Side-chain replacements in a minibinder against a transketolase C-terminal domain-containing protein

The target is a transketolase C-terminal domain-containing protein from Acidobacteriota.

Target sequence: MRYPRGNGVGVSVDREPELLEIGKGEILCDGGEIAIVAYGSMVPPSLAAAEHLAKEQIETTVVNARFVKPLDAPLLLALARTKRLIVTVEEAYLAGGFGSAVLELLEENGLQDKVRVVRMGIPDRLITHGDAKLLLAKYGLDADGIYNRVKESIDVLDERRTKPQRVIT

Starting binder: HESLIERLKRLKRRAEEGEVEEVAKELLEILEEMVRKGERISKEASSLIFLIFAIMAEKGFEELDEIAEAYKILRKRRQ

Predicted complex (target, then binder):
């Protein structure tokens, strides 16, 4: 599904994201216990994945991070406090990337154990050549790949929920 | 007379206007009362509560943990 754009020729669609200032992210849709946080070229496929998940009654929040530096720390920490899963999606190497910065932020604020973070991006141990679209599909950096990764991550979290570890009392 | 949704929309506007301390107190009271009473919230209410939370965070309000915990309890009840 194509995402609508602003006032272009013959295209006029819903344009009500929560627009934020420089260094601030943008909440594109809201719901549920799951957040997908993307920027740049990964925003449209993230929205498509969220739409697919919604058809299965899985509500997700989609955030356009807008800026990799500086991070919108207040928004990301708000997500960490309220969501059970954050999936970051970037068309970049995972090592030293946006997802890594999010992990560092959560650790620095003592929130690393409050939310599961799953990072999607290009593995740092692979040599990548050729067409960018083939590379994105290979690493699941498209709507189907994001959808599948979210579903897989939910399944992992649900298994942990139904068999919680006991703490010595 | 005011419905929960209308009340949350008013709180959202007040948070946008910078009244974050007052909004946080009122929101926490609402959420704690609902938790205590075993109440459930609609999808729309859940979304508004999260948006208010995000706005307060963006405006630098730091005392969010109690609100977040109450919110998570109520959201879990929706299922």
């Amino acid at each position: 599904m194509r995402y609508p754009r602003g006032n272009g020729v013959g295209v006029s669609v819903d344009r009500e994201p929560e627009l934020l200032e420089i260094g601030k992210g943008e909440i594109l849709c809201d719901g549920g216990e799951i957040a997908i946080v993307a920027y740049g070229s990964m925003v449209p496929p993230s929205l498509a994945a969220a739409e697919h998940l919604a058809k299965e009654q899985i509500e997700t929040t989609v955030v356009n991070a807008r800026f990799v530096k500086p991070l919108d720390a207040p928004l990301l920490l708000a997500l960490a406090r309220t969501k059970r899963l954050i999936v970051t999606v970037e068309e970049a190497y995972l090592a030293g990337g946006f997802g890594s910065a999010v992990l560092e932020l959560l650790e620095e604020n003592g929130l690393q154990d409050k939310v599961r973070v799953v990072r999607m991006g290009i593995p740092d141990r692979l040599i990548t050549h050729g067409d960018a679209k083939l590379l994105l599909a290979k690493y699941g950096l498209d709507a189907d790949g994001i959808y599948n990764r979210v579903k897989e991550s939910i399944d992992v979290l649900d298994e942990r929920r139904t068999k919680p570890q006991r703490v010595i009392t | 007379h005011e419905s929960l949704i209308e009340r949350l929309k008013r709180l959202k506007r007040r948070a946008e206007e910078g009244e974050v301390e007052e909004v946080a107190k009122e929101l926490l009271e609402i959420l704690e009362e609902m938790v205590r009473k075993g109440e459930r919230i609609s999808k729309e209410a859940s979304s508004l509560i999260f948006l208010i939370f995000a706005i307060m965070a963006e405006k630098g309000f730091e005392e969010l943990d109690e609100i977040a915990e109450a919110y998570k309890i109520l959201r879990k009840r929706r299922q």

Every structure and outcome here is a computed prediction, and no binding has been measured.

1. We begin with E69K and K72E, two charge reversals in the binder's fourth helix. E69 grazes the target's K114, while K72 rests against its T82. The pair is predicted to be severely damaging. The model cannot place this variant reliably, so there are no new contacts to explain the loss, and we keep the starting design as the baseline.

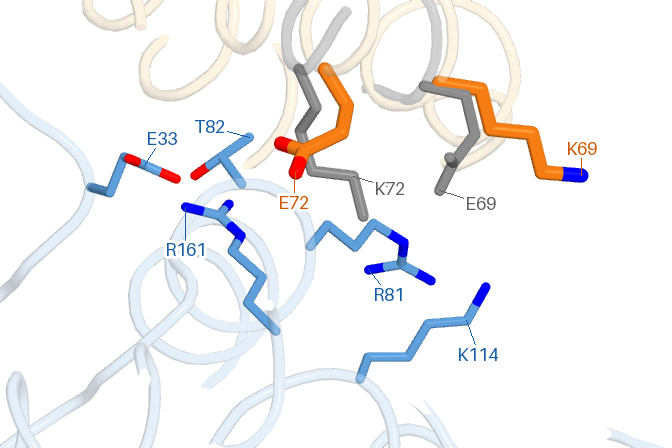
E69K and K72E overlaid on the earlier pose near T82 and K114, with old side chains gray, new ones orange and target residues blue. Throughout, dashed lines are the polar contacts of just the one model drawn; the text follows the consensus of the predictions, so the two can differ.

2. Next is L51R, in the third helix, where the leucine lies against the target's I27. This replacement is predicted to diminish binding. The arginine forms a salt bridge with the target's D30, but the binder shifts and its F50 loses contact with that same aspartate. The new bridge may not repay the disturbance, and the baseline stands.

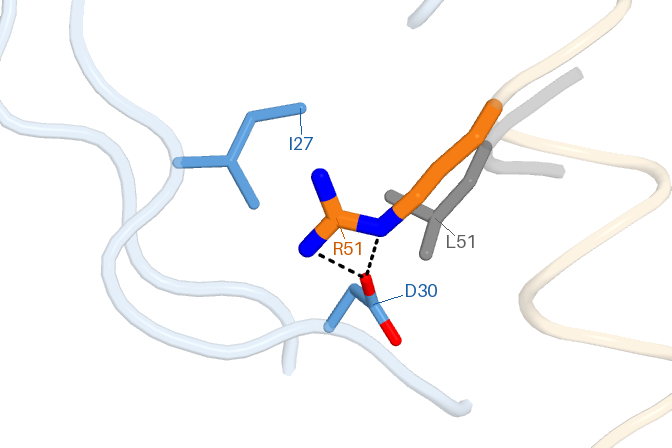
L51R beside the target's I27 and D30.

3. Now take K72T with R78K. K72 touches the target's T82, and R78 forms a salt bridge with its E59. Predicted binding falls sharply, so neither is kept. The new residues only brush the target's R81 and E33, respectively, and the binder moves, giving up several contacts while its R75 gains a bridge to E33. Both shorter side chains may lack the necessary reach.

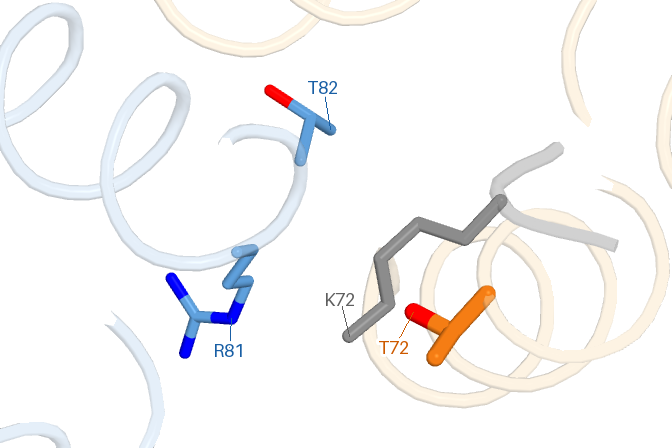
K72T near the target's R81 and T82.

4. A54Y and E58F put two aromatic rings on the third helix. A54 just reaches the target's I27, L75 and A78; E58 touches its K24 and sits near the like-charged D72. Together the replacements are predicted to be damaging. Y54 meets I27, P74 and L75 and hydrogen-bonds to D72, while F58 also meets P74. However, the binder shifts and F50 leaves the target's D30, perhaps to accommodate the bulk. We discard both.

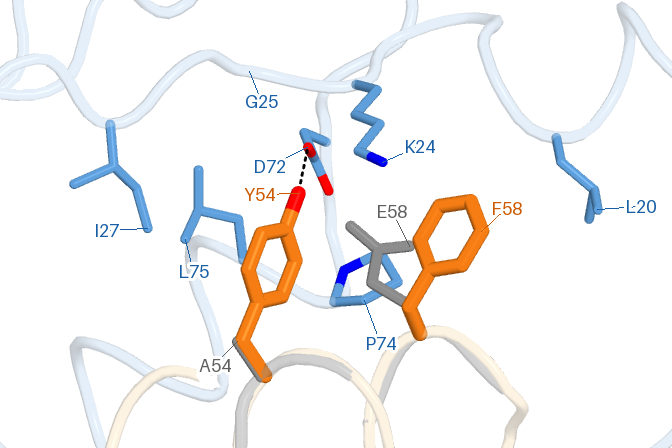
A54Y and E58F near the target's K24, I27, D72, P74 and L75, with the old binder overlaid on the new pose.

5. A54V changes that same lightly engaged alanine on its own. It is predicted to boost binding. The valine settles against the target's I27 and L75, although the pose adjusts and the binder's E58 leaves K24. Two extra methyl groups probably fill a small hydrophobic gap. This becomes the baseline.

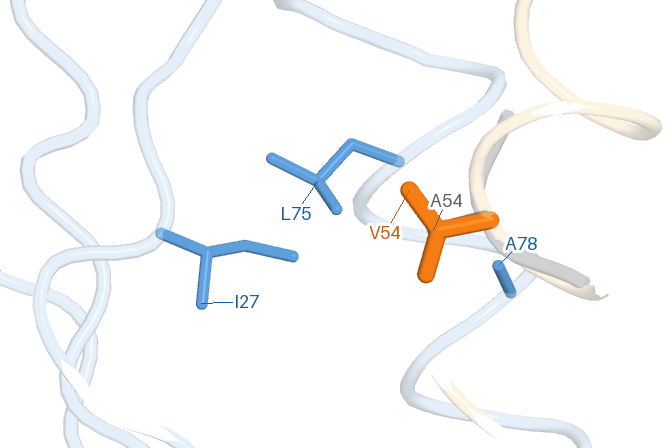
A54V among the target's I27, L75 and A78.

6. We then try V54D with A57V. V54 contacts the target's I27 and L75, and A57 skims its P74 and A78. The combination is predicted to be highly damaging and is dropped. No dependable pose emerges. Burying a carboxylate against hydrophobic residues is a plausible cost, though crowding at position 57 could contribute.

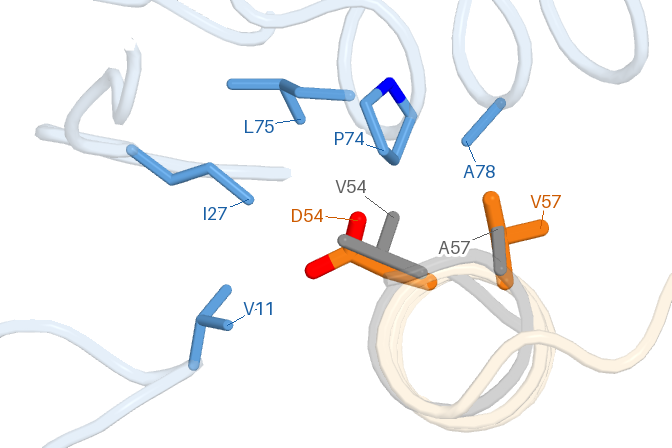
V54D and A57V near the target's I27, P74, L75 and A78.

7. This variant combines K43Y and L51D. K43 makes a salt bridge with the target's E59, while L51 now only grazes its I27. The model predicts greatly diminished binding and leaves the binder's placement uncertain. Removing the lysine and putting an acid near the target's D30 could both be costly, and we carry neither forward.

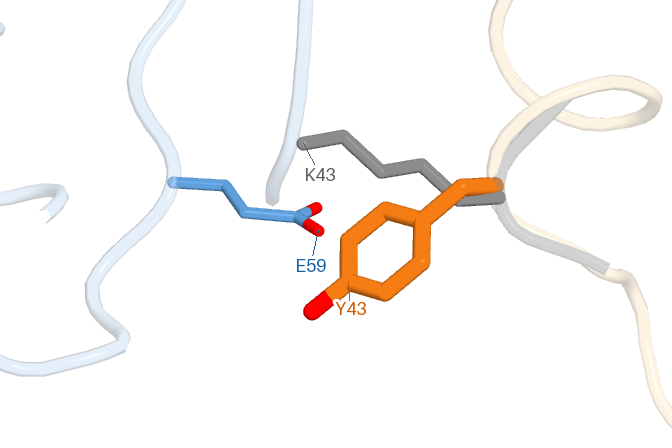
K43Y overlaid on the earlier pose beside the target's E59.

8. With F50D we turn to a ring surrounded by the target's I27, D30, L79, T82 and K83. The replacement is predicted to be very damaging. The aspartate pairs with K83, but the binder slides: its S47 loses a hydrogen bond to D30, and its F53 leaves the target's A78 and R81. One salt bridge apparently cannot substitute for the ring's broad contact, so F50 stays.

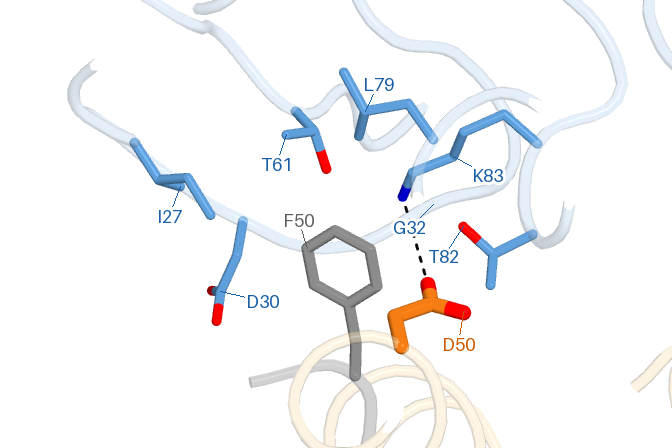
F50D amid the target's I27, D30, L79, T82 and K83.

9. K37R alters a second-helix residue with no persistent target contact. It is predicted to be tolerated, with essentially no change. The arginine also stays clear of the target, which probably explains the indifference. We retain the lysine.

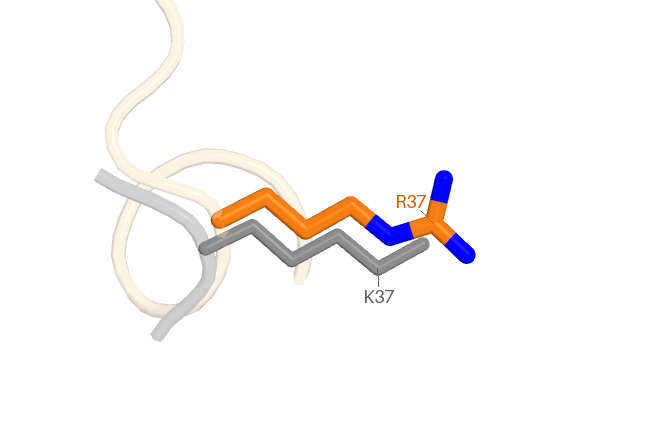
K37R, with no target residue close enough to draw.

10. F50T replaces the phenylalanine that spans the target's surface from I27 to K83. Binding is predicted to diminish drastically, and the model finds no convincing placement. Since both a small acid and a small neutral residue fare poorly here, the ring's size and hydrophobic surface seem to matter. The baseline holds.

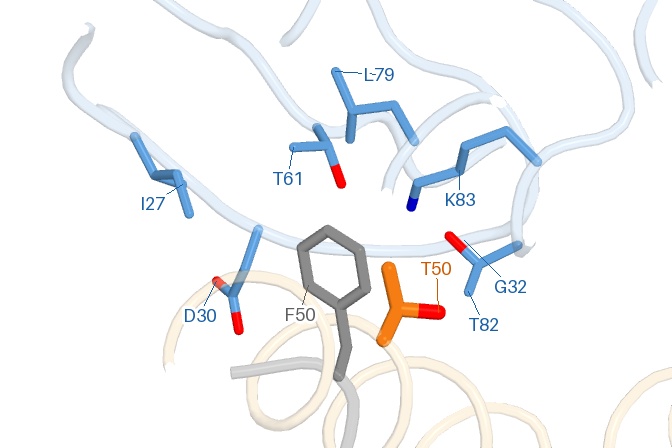
F50T near the target's I27, D30, L79, T82 and K83.

11. K43L changes only the lysine that pairs with the target's E59. The predicted damage is large. Leucine still touches E59 but cannot complement its charge; the binder shifts, R78 loses its own bridge to E59, and F50 separates from the target's I27. The lysine seems to help hold the binder in position, and it stays.

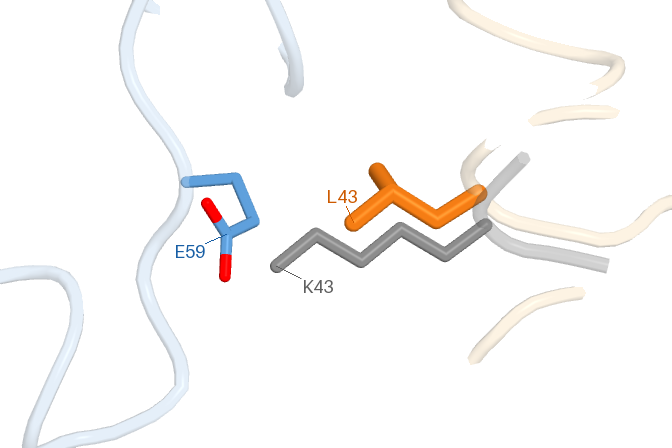
K43L beside the target's E59.

12. Consider S47Q with V54L. S47 hydrogen-bonds to the target's D30, and V54 sits against its I27 and L75. This variant is predicted to diminish binding greatly and is set aside. The glutamine makes only glancing contact with D30, while the leucine keeps the valine's partners and adds the target's L19. Either the lost hydrogen bond or the extra bulk could be responsible.

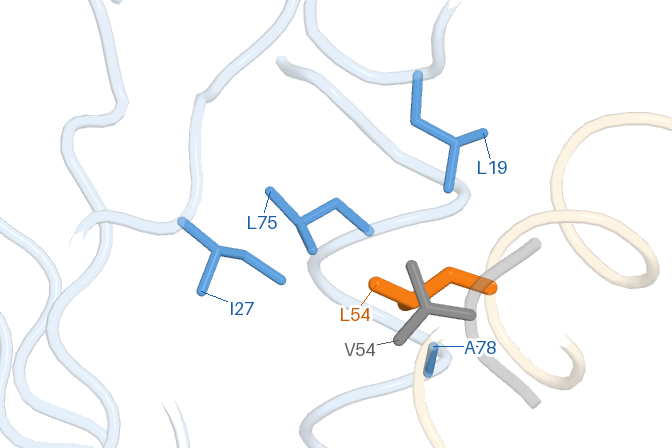
V54L among the target's L19, I27, L75 and A78.

13. We return to L51R, now on the V54 baseline, where the leucine makes only faint contact with the target's I27. The replacement is predicted to be advantageous, and we adopt it. Arginine again bridges to the target's D30, this time without displacing the binder. The only difference from variant 2 is the valine, which may steady the helix and leave the leucine with little to contribute. A replacement's value can depend on its neighbors.

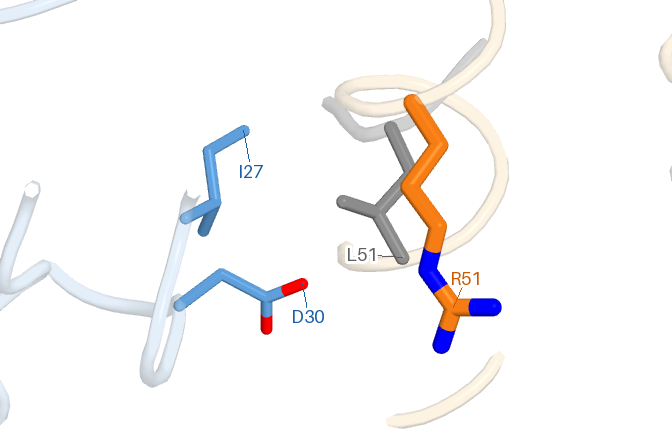
L51R on the V54 baseline, beside the target's I27 and D30.

14. Here we pair F53I with R75M. F53 contacts the target's A78, R81 and T82. R75 lies against its G32 and E33 and hydrogen-bonds to the backbone of G32 and T82, close to the positively charged K83. Together they are predicted to boost binding, giving a new baseline. I53 retains only T82, and M75 retains G32 and E33 without the hydrogen bonds. Elsewhere, the binder's F50 reaches T61, its E69 forms a salt bridge with K114, and its K72 hydrogen-bonds to the K114 backbone. Less repulsion from K83 or a closer fit may help, but we cannot credit either replacement alone.

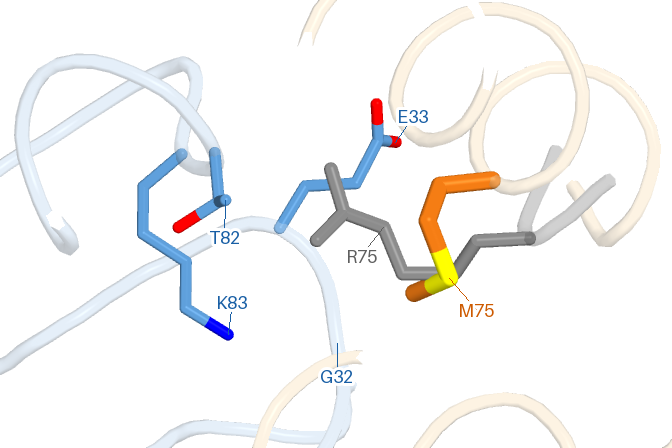
R75M near the target's G32, E33, T82 and K83.

15. D65E lengthens an acid that forms a salt bridge with the target's R81. The model predicts it to be tolerated, leaving binding about the same. The glutamate only brushes R81, suggesting that this bridge contributes little. We keep the aspartate.

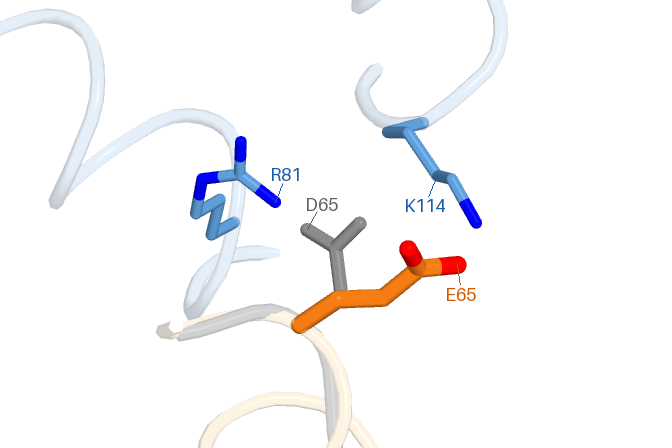
D65E near the target's R81 and K114.

16. K76E reverses the charge of a lysine that lies against the target's positively charged R161. Predicted binding is essentially unchanged. The glutamate makes a salt bridge with R161, and the binder's Q79 now touches the target's E33. The contacts do not explain the absence of a gain, and the lysine remains.

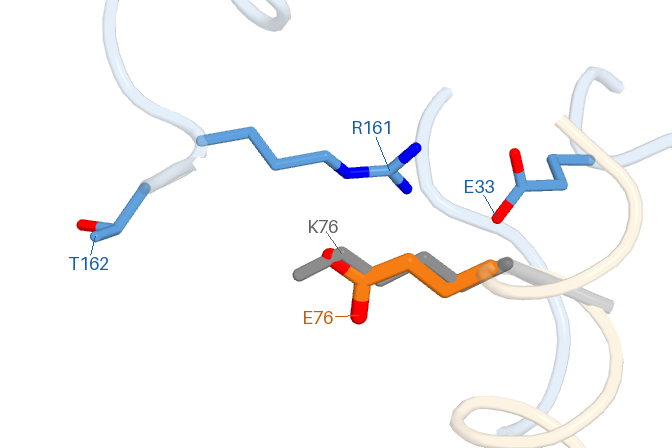
K76E near the target's E33, R161 and T162.

The best design is variant 14, carrying L51R, F53I, A54V and R75M. It is predicted to bind far better than the starting design, with a confidently modelled interface.

Final binder: HESLIERLKRLKRRAEEGEVEEVAKELLEILEEMVRKGERISKEASSLIFRIIVIMAEKGFEELDEIAEAYKILMKRRQ

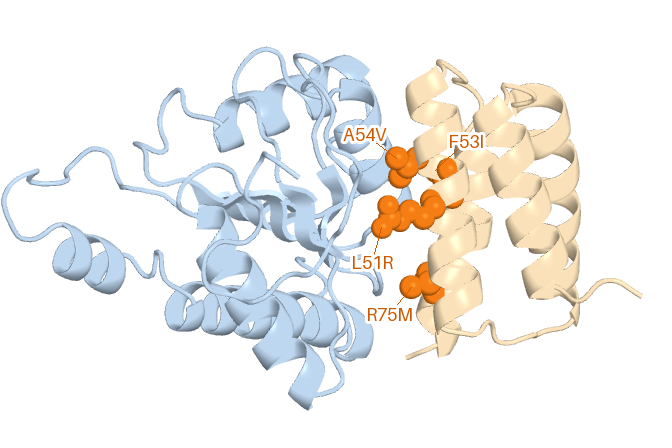
The final complex, with the target pale blue, the binder pale orange and the replaced side chains as orange spheres.

So what does this target want? The predictions favor a large hydrophobic side chain at binder position 50, covering the target's I27, L79 and T82, and a compact one, valine, at 54 against I27 and L75. Around this center they favor a positive K43 near the target's E59 and, once V54 is present, R51 bridging to D30. Hydrophobic I53 and M75 are favored as a pair. The binder's S47, K72 and R78 look worth preserving, although each changes only alongside another replacement.

The predictions discourage small polar residues at 50 and losing the charge at 43. Less certainly, they discourage an acid at 51 or 54 and extra bulk at 54. Positions 37, 65 and 76 tolerate the replacements tried. A new salt bridge alone is no assurance of better predicted binding, particularly when it comes with a shift that disturbs the contacts around F50.